# Antibody Fv variants against a Myxococcota STAS/SEC14 domain-containing protein

Target, a STAS/SEC14 domain-containing protein from Myxococcota: MFRGVSNSELGLAVGVFSGDSNTDADYARYVEWLSDLLARHRHLARPVLVQIVERGNPVPNARWRIRIAEAARAVPSDALFVLVSDSALVRGTARAIGWLAPRAYEMRVCADIEEGLSVVEAWRGVALPELRELHDRACGRVGQAL

Starting Fv, numbered sequentially along each chain: VH: DVQLQESGPSLVKPSQTLSLTCSVTGDSITRQYWSWIRKFPGNRLEYMGYVSSKGLTKYNPSLKSRISITRDTSKNQYYLDLNSVTTEDTATYYCANDAGRYWGQGTLVTVSA VL: DIVLTQSPATLSVTPGNSVSLSCRASQSVSKALHWYQQKSHESPRLLIKYASRRESGIPSRFRGRGRGTRFRLSINSVETEDFGMYFCQQSMTRPLTFGGGTKLEIK

Predicted complex (target, then binder):
């Protein structure tokens, strides 16, 4: 399953793939969300996208990787892309072939969400609590107190 | 401890190319974005452009065909070339990381016959 | 390009008093507005990022606020080391632009 959210005031976006599988509809939603995000943010300086692949969620197949790469052609060279997964396979695949190939932007691959958030904060040079808020929204946890 | 230092000539003749070097210590230039900013007489600051961690560049449209930013990762240096200068290019030139935390001391370049 | 207009151009203050500096953007920059200090013969020093977020090591007497097109930098109980130039800078839209500056000087 895919869910994506953004904060256009700060040029931040968070996408989450969750569950043990994705349907073609899940990938189609991701490609559409990514294309819309890049169009809406085309004038923003230094935009950030954090992509989370949760435990058990697979690497996209070759057909969907091609579709993702096509949508990603609009990613500007001053963007930061952070891939987060605790899966060595997902991280290894992202390093070998890139998630949003072709790659003209800064890419970082992280093992956990805290590392990913820290990378963005270091890159922006400031604390960004909105990243945690976006992550919670993308996971569907907004408004829950546990 | 990231430190930046500008170097180059302090006097350039009109129509020539202004060339500056930024030497970076304390981090690899492949880990950040690096910028050039200039301050004109009268305290007006202008963002000139950057080189990315992957060596890609983007320039202020006001400087478009006149500006080139390059780098040498083996020397941990990046460079500014500004072509066809006029007296209006007289300014203090700064190198900085693009996030704005680290700046060089600045170097005054005068364009005069 | 986004034009940032700073006012006043010069602000005279006695140490110990408080001041407020203005930055107005020609169009919305949301929160992507940053403040720098530059003293004579020194490099710019980052004070505030994203309107209100103090850089590490910046004293709490520096406070930023604003969103959209209107921003302020406040300095409570100005100290002698605070005199110099103050610039705002936006990072919302390419190209990045700076304001014309406010000179803070001793009264």
């Amino acid at each position: 399953m895919f869910r994506g959210v953004s904060n256009s005031e700060l040029g931040l976006a968070v996408g989450v793939f969750s569950g043990d599988s994705n349907t073609d509809a899940d990938y189609a939603r991701y490609v559409e969300w990514l294309s819309d995000l890049l169009a809406r943010h085309r004038h923003l300086a230094r935009p950030v996208l954090v992509q989370i692949v949760e435990r058990g969620n697979p690497v996209p197949n070759a057909r969907w990787r091609i579709r993702i790469a096509e949508a990603a052609r609009a990613v500007p060279s001053d963007a930061l892309f952070v891939l987060v997964s605790d899966s060595a396979l997902v991280r290894g695949t992202a390093r070998a072939i890139g998630w949003l190939a072709p790659r003209a932007y800064e890419m970082r691959v992280c093992a956990d969400i805290e590392e990913g958030l820290s990378v963005v904060e270091a890159w922006r040079g400031v604390a960004l609590p909105e990243l945690r808020e976006l992550h919670d929204r993308a996971c569907g946890r907004v408004g829950q107190a546990l | 401890d990231v430190q930046l230092q500008e170097s180059g000539p302090s006097l350039v003749k009109p129509s020539q190319t202004l060339s500056l070097t930024c030497s970076v210590t304390g981090d690899s230039i492949t880990r950040q974005y690096w910028s050039w900013i200039r301050k004109f007489p009268g305290n007006r600051l202008e963002y000139m452009g950057y080189v990315s961690s992957k060596g890609l560049t983007k320039y202020n449209p006001s400087l478009k065909s006149r500006i080139s930013i390059t780098r040498d990762t083996s020397k941990n240096q990046y460079y500014l070339d500004l072509n066809s200068v006029t007296t209006e290019d007289t300014a203090t030139y700064y190198c900085a990381n693009d996030a704005g935390r680290y700046w060089g001391q600045g170097t005054l370049v005068t364009v005069s016959a | 390009d986004i034009v940032l207009t700073q006012s006043p151009a010069t602000l005279s203050v006695t140490p110990g008093n408080s001041v407020s500096l203005s930055c107005r953007a020609s169009q919305s920059v949301s929160k992507a507005l940053h403040w720098y200090q530059q003293k004579s013969h020194e490099s710019p020093r980052l004070l505030i990022k994203y309107a209100s977020r103090r850089e590490s090591g910046i004293p709490s007497r520096f406070r930023g606020r604003g969103r959209g097109t209107r921003f302020r930098l406040s300095i409570n109980s100005v100290e002698t080391e605070d005199f110099g130039m103050y610039f705002c800078q936006q990072s919302m839209t390419r190209p990045l632009t700076f304001g014309g500056g406010t000179k803070l000087e001793i009264k």

All structures and binding outcomes here are computational predictions, and none comes from an assay.

## Light-chain loops at target E9 and L10

Carrying L:M92F in CDR-L3, the binder was predicted to attach to the target more firmly. (H: and L: mark the binder's heavy and light chains, and target residues have no prefix.) The methionine had rested against L44 and formed a backbone-to-backbone hydrogen bond with A45. Phenylalanine kept both and also reached E9, so its broad ring probably covered more of the surface between these two target loops. Elsewhere, H:Y47 gained a hydrogen bond to R46, and L:S30 gained one to the backbone of E9. This variant became the template, the best design so far and the basis for further substitutions.

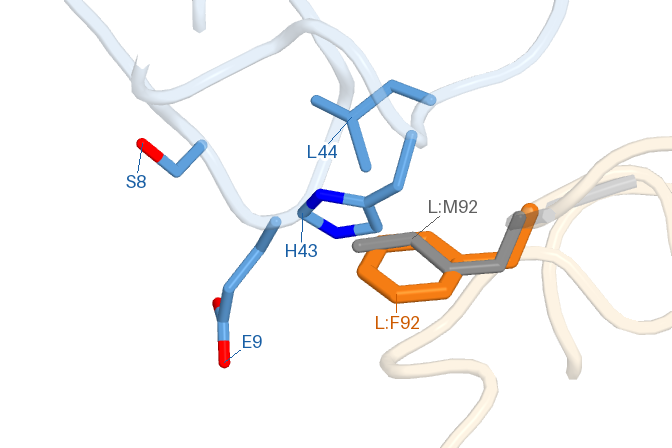
L:M92F near target S8, E9, H43 and L44, with the old side chain in gray, the new one in orange and target residues in blue. In every panel, a dashed line is a polar contact in that particular model; some don't hold up in repeat predictions, and the text doesn't count them.

In the L:Y50D variant, the binder's predicted hold on the target was much weaker. This CDR-L2 tyrosine had lain against L10 and V126 while hydrogen bonding to R124. The aspartate variant could not be placed on the target reliably, so its contacts are unknown. A short, charged side chain is a poor substitute for a ring between hydrophobic residues, which may explain the loss. The template kept its tyrosine.

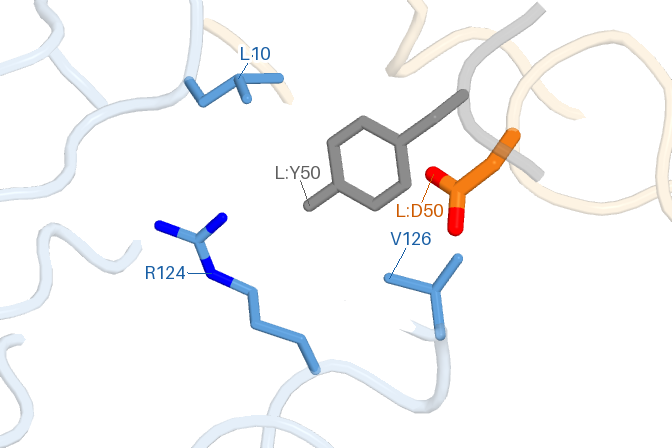
L:Y50D with target L10, R124 and V126.

## CDR-H1, CDR-H2 and CDR-L3

The effect of H:K54R on predicted binding was neutral. The CDR-H2 lysine had hydrogen bonded to the backbone of Y105 and sat close to the positive charge of R103. Arginine did the same and added contact with E106. The exchange preserved both the hydrogen bond and the potential repulsion, which plausibly explains why so little changed. It was not adopted.

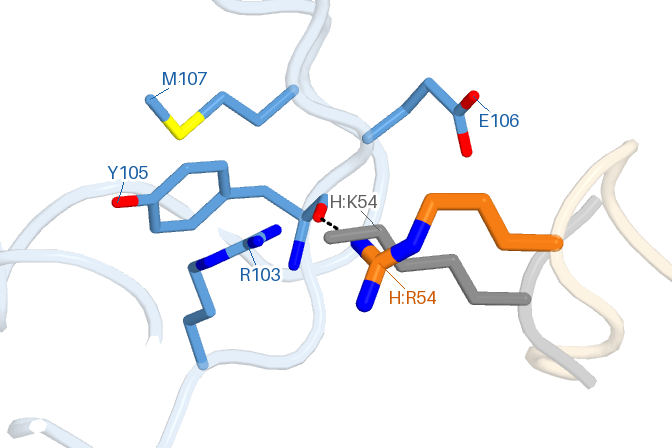
H:K54R with target R103, Y105, E106 and M107.

Once L:T93R was made, the binder was expected to grip the target more tightly than the template did. Threonine and arginine at this CDR-L3 position both only grazed H43 and A45, so the local contacts do not explain the gain. The differences appeared in the heavy chain, where H:S52 gained a hydrogen bond to E106 and H:K54 was no longer close to R103. A small shift in how the Fv sat may have been involved. The variant became the new template.

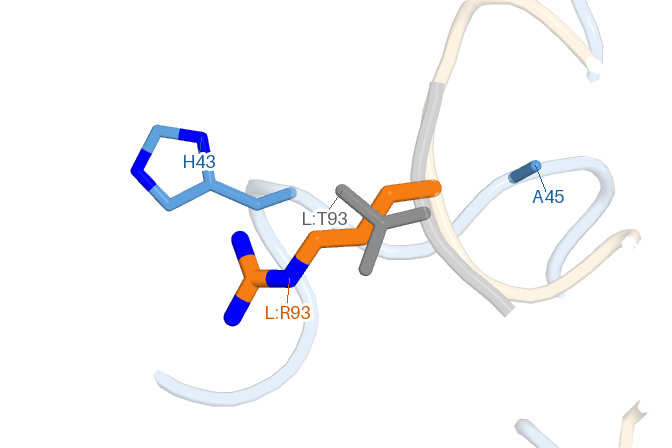
L:T93R with target H43 and A45.

Carrying H:R31W/L:F92V, the binder was predicted to attach far less firmly. H:R31, in CDR-H1, had made only glancing contact with R108, whereas L:F92 had bridged E9 and L44. No dependable model of the new complex emerged. Valine may have been too short to span the two loops, or tryptophan too bulky for the edge of the interface, but their effects could not be separated. Neither was kept.

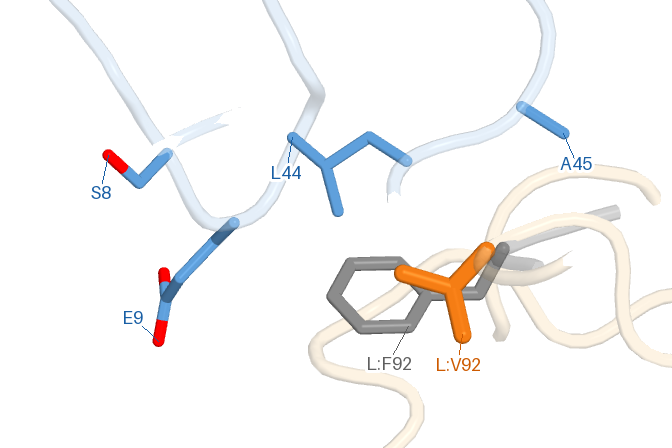
L:F92V with target S8, E9, L44 and A45.

In the L:R93T/L:R94Y variant, the modelled hold on the target was weaker. L:R94 had tied CDR-L3 to two target loops, hydrogen bonding to the backbones of R42 and L44, forming a salt bridge with D78 and lying against A45, P76 and D78. Tyrosine leaned on A45 and R46 but made none of those polar bonds. The restored L:T93 hydrogen bonded to the backbone of H43, which arginine had only brushed. In the heavy chain, H:Y33 shifted from E106 to D78, and H:S52 lost its bond to E106.

An arginine offers a positive charge and several hydrogen bond donors, which suit an aspartate flanked by backbone carbonyls, so losing L:R94 was probably costly. However, the variant also undid the earlier favorable substitution at L:93, and the decline cannot be assigned to L:R94Y alone. The template was retained.

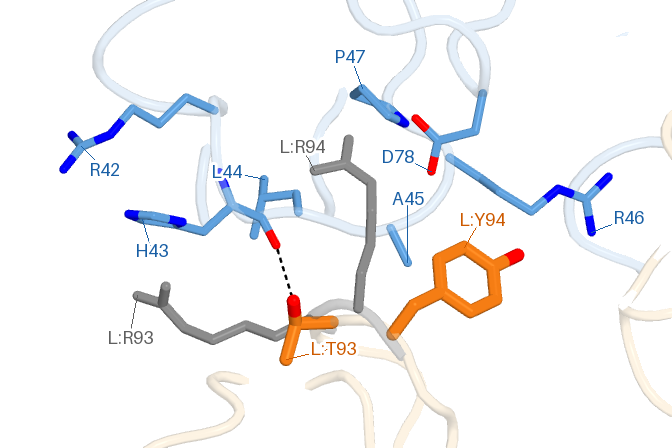
L:R94Y and L:R93T with target R42, H43, L44, A45, R46, P47 and D78.

The effect of H:K54R, tried again on the template that now carried L:R93, was predicted to be neutral. Here the lysine had simply rested against E106. Arginine kept that contact and added a hydrogen bond to the backbone of Y105, but it also brought a positive charge back toward R103. The bond and the repulsion may have offset each other, and lysine stayed.

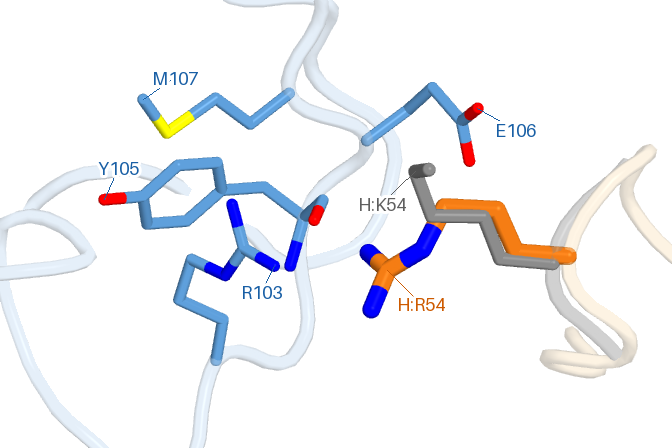
H:K54R on the updated template, with target R103, Y105, E106 and M107.

## The light chain around target S8 to L10

Once L:Y50P/L:F92Y was made, the binder was expected to grip the target much more loosely than the template did. L:Y92 preserved the contacts of phenylalanine and added a hydrogen bond to the backbone of S8. L:P50 still touched V126, but the tyrosine's contact with L10 and its bond to R124 were gone. Nearby, L:K49 lost its bond to the backbone of R124 and L:R53 came away from V126, although H:R101 gained a bond to the backbone of G125.

The lost contacts clustered around L:50, pointing to proline as the likelier cause, in line with the aspartate result. L:F92Y was not tested alone, however, and both substitutions were dropped.

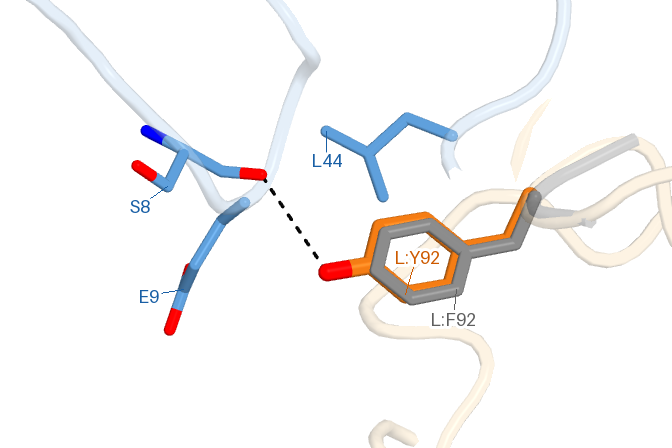
L:F92Y with target S8, E9 and L44.

Carrying L:S30G/L:F92K, the binder was predicted to attach less firmly. L:S30, in CDR-L1, had sat against E9 and hydrogen bonded to its backbone, while glycine hardly reached it. L:K92 kept the L44 contact and the backbone bond with A45, and it added a bond to the backbone of S8. It too lost contact with E9, despite their opposite charges. Both positions thus let go of the same target residue, a plausible reason for the decline, though the share of each is unknown. The template was unchanged.

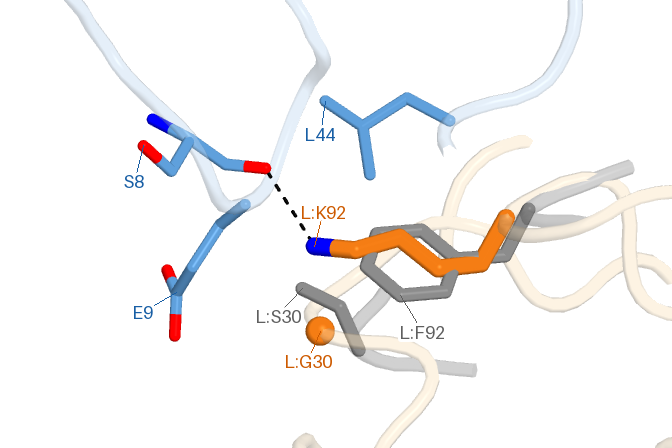
L:F92K and L:S30G with target S8, E9 and L44.

## Contacts at target G125 and S77

In the H:R101H variant, the predicted hold on the target was essentially unchanged. The CDR-H3 arginine had made no persistent contact with the target. Histidine settled against G125 and hydrogen bonded to its backbone. The new bond brought no clear benefit, perhaps because it merely replaced one made with water, and the variant was set aside.

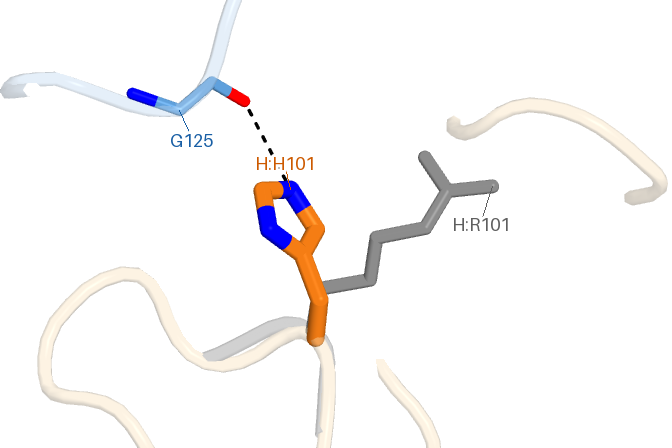
H:R101H with target G125.

The effect of H:K58V/H:R101H on predicted binding was favorable. In CDR-H2, H:K58 had hydrogen bonded to S77, whereas valine fitted against both S77 and D78. H:H101 again engaged G125. Elsewhere, H:Y50 gained contact with W123, H:D98 formed a hydrogen bond to W123, and H:K54 gained a backbone hydrogen bond with E106.

Because H:R101H had been neutral on the same template, valine was the likely source of the gain, either alone or in concert with the histidine. Replacing a long, flexible side chain with a compact one may have let the heavy chain seat more closely. Both substitutions entered the template.

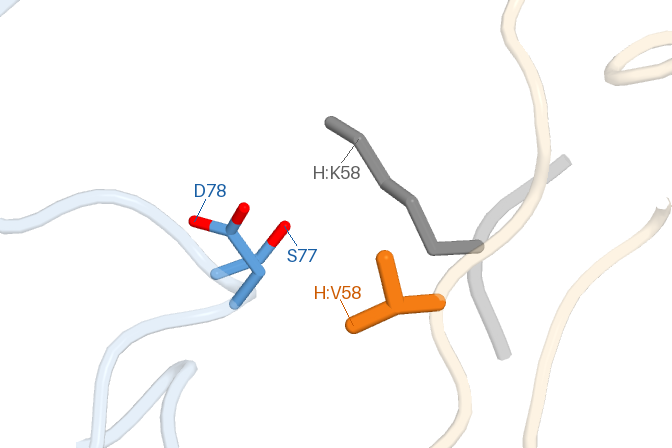
H:K58V with target S77 and D78.

Once L:E55Q was made, the binder was expected to grip the target about as tightly as the template did. The CDR-L2 glutamate had only skimmed G125, and glutamine was similarly marginal, lightly touching G125 and V126. With no charged partner among these residues, removing the negative charge apparently mattered little. Glutamate was retained.

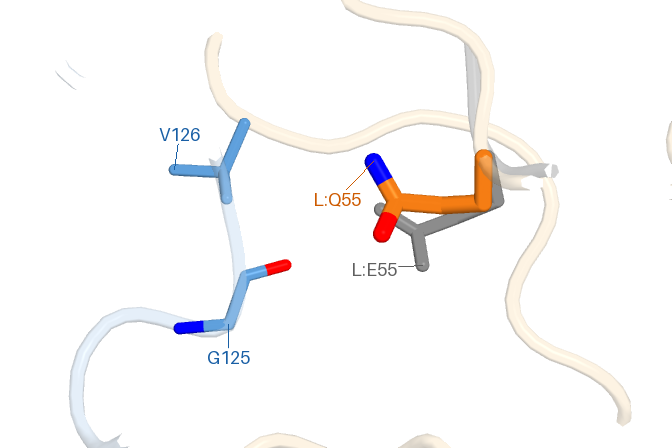
L:E55Q with target G125 and V126.

## CDR-L3 beside target H43 and L44

Carrying L:F92R, the binder was predicted to attach with about equal firmness. Arginine kept the L44 contact and the backbone bond with A45. In place of the ring's close fit against E9, it made hydrogen bonds to the backbones of S8 and E9. An aromatic ring therefore seemed dispensable, provided the side chain still engaged both loops. Phenylalanine remained in the template.

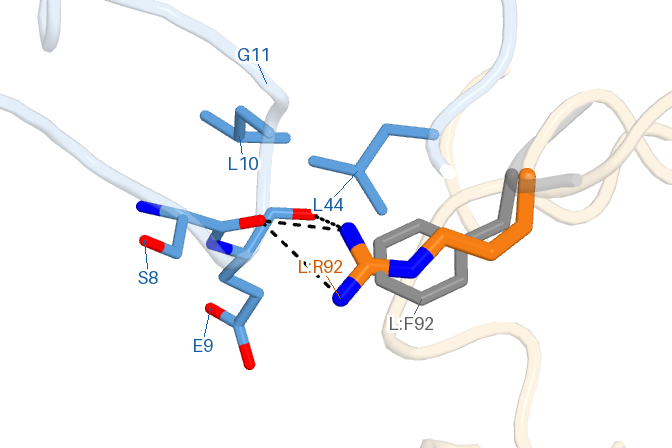
L:F92R with target S8, E9, L10, G11 and L44.

In the L:R93N variant, the binder's predicted hold was weaker. Asparagine sat against H43 more closely than arginine had, so the local contacts again failed to explain the outcome. In the heavy chain, H:Y50 moved from W123 to D78, and H:K54 lost its backbone bond with E106, although it also left the like charge of R108. As with L:T93R, the position may have influenced the seating of the whole Fv. The substitution was not kept.

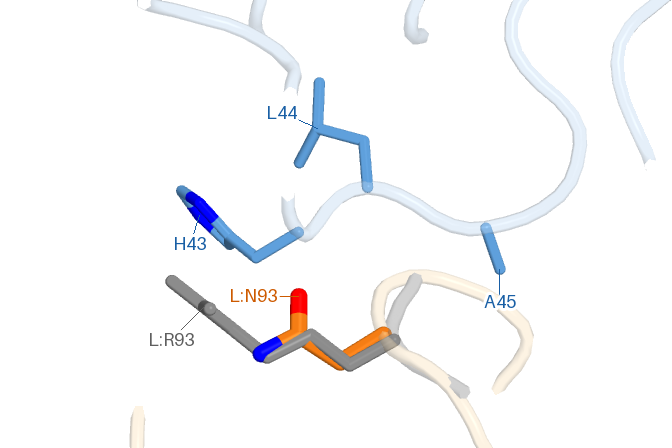
L:R93N with target H43, L44 and A45.

## The whole interface

The best design overall carried H:K58V/H:R101H/L:M92F/L:T93R. It was predicted to bind far better than the starting Fv, and its interface was modelled with confidence.

Final sequence: VH: DVQLQESGPSLVKPSQTLSLTCSVTGDSITRQYWSWIRKFPGNRLEYMGYVSSKGLTVYNPSLKSRISITRDTSKNQYYLDLNSVTTEDTATYYCANDAGHYWGQGTLVTVSA VL: DIVLTQSPATLSVTPGNSVSLSCRASQSVSKALHWYQQKSHESPRLLIKYASRRESGIPSRFRGRGRGTRFRLSINSVETEDFGMYFCQQSFRRPLTFGGGTKLEIK

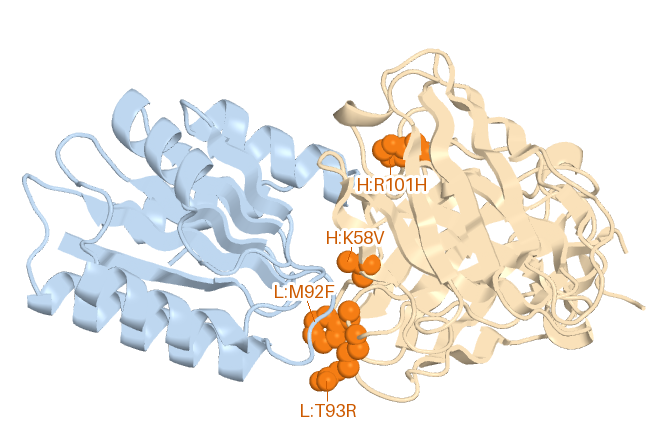
The whole final complex, with the target in pale blue, the binder in pale orange and side chains that differ from the start as orange spheres.

The predictions favored a light chain that gripped several target loops at once. That meant tyrosine at L:50 against L10, R124 and V126, and a large side chain at L:92, phenylalanine or arginine, reaching both E9 and L44. Arginine was preferred at L:93 for reasons the local contacts did not reveal. L:R94 at D78 and L:S30 at E9 also appeared worth keeping, although each was changed only in combination.

In the heavy chain, the predictions favored a compact valine at H:58 against S77 and D78, tested alongside H:H101. The exchanges tried singly at H:54, H:101 and L:55 made little difference. Salt bridges from H:D98 to R46, L:R53 to E130 and L:R67 to E9 were present in both the starting and final models, but their importance was not tested.

The predictions argued most strongly against replacing L:Y50 with a small charged residue or, in a paired variant, proline, and against the pair H:R31W/L:F92V. They also disfavored asparagine or threonine at L:93 and combinations that gave up the contacts with E9 or the salt bridge to D78.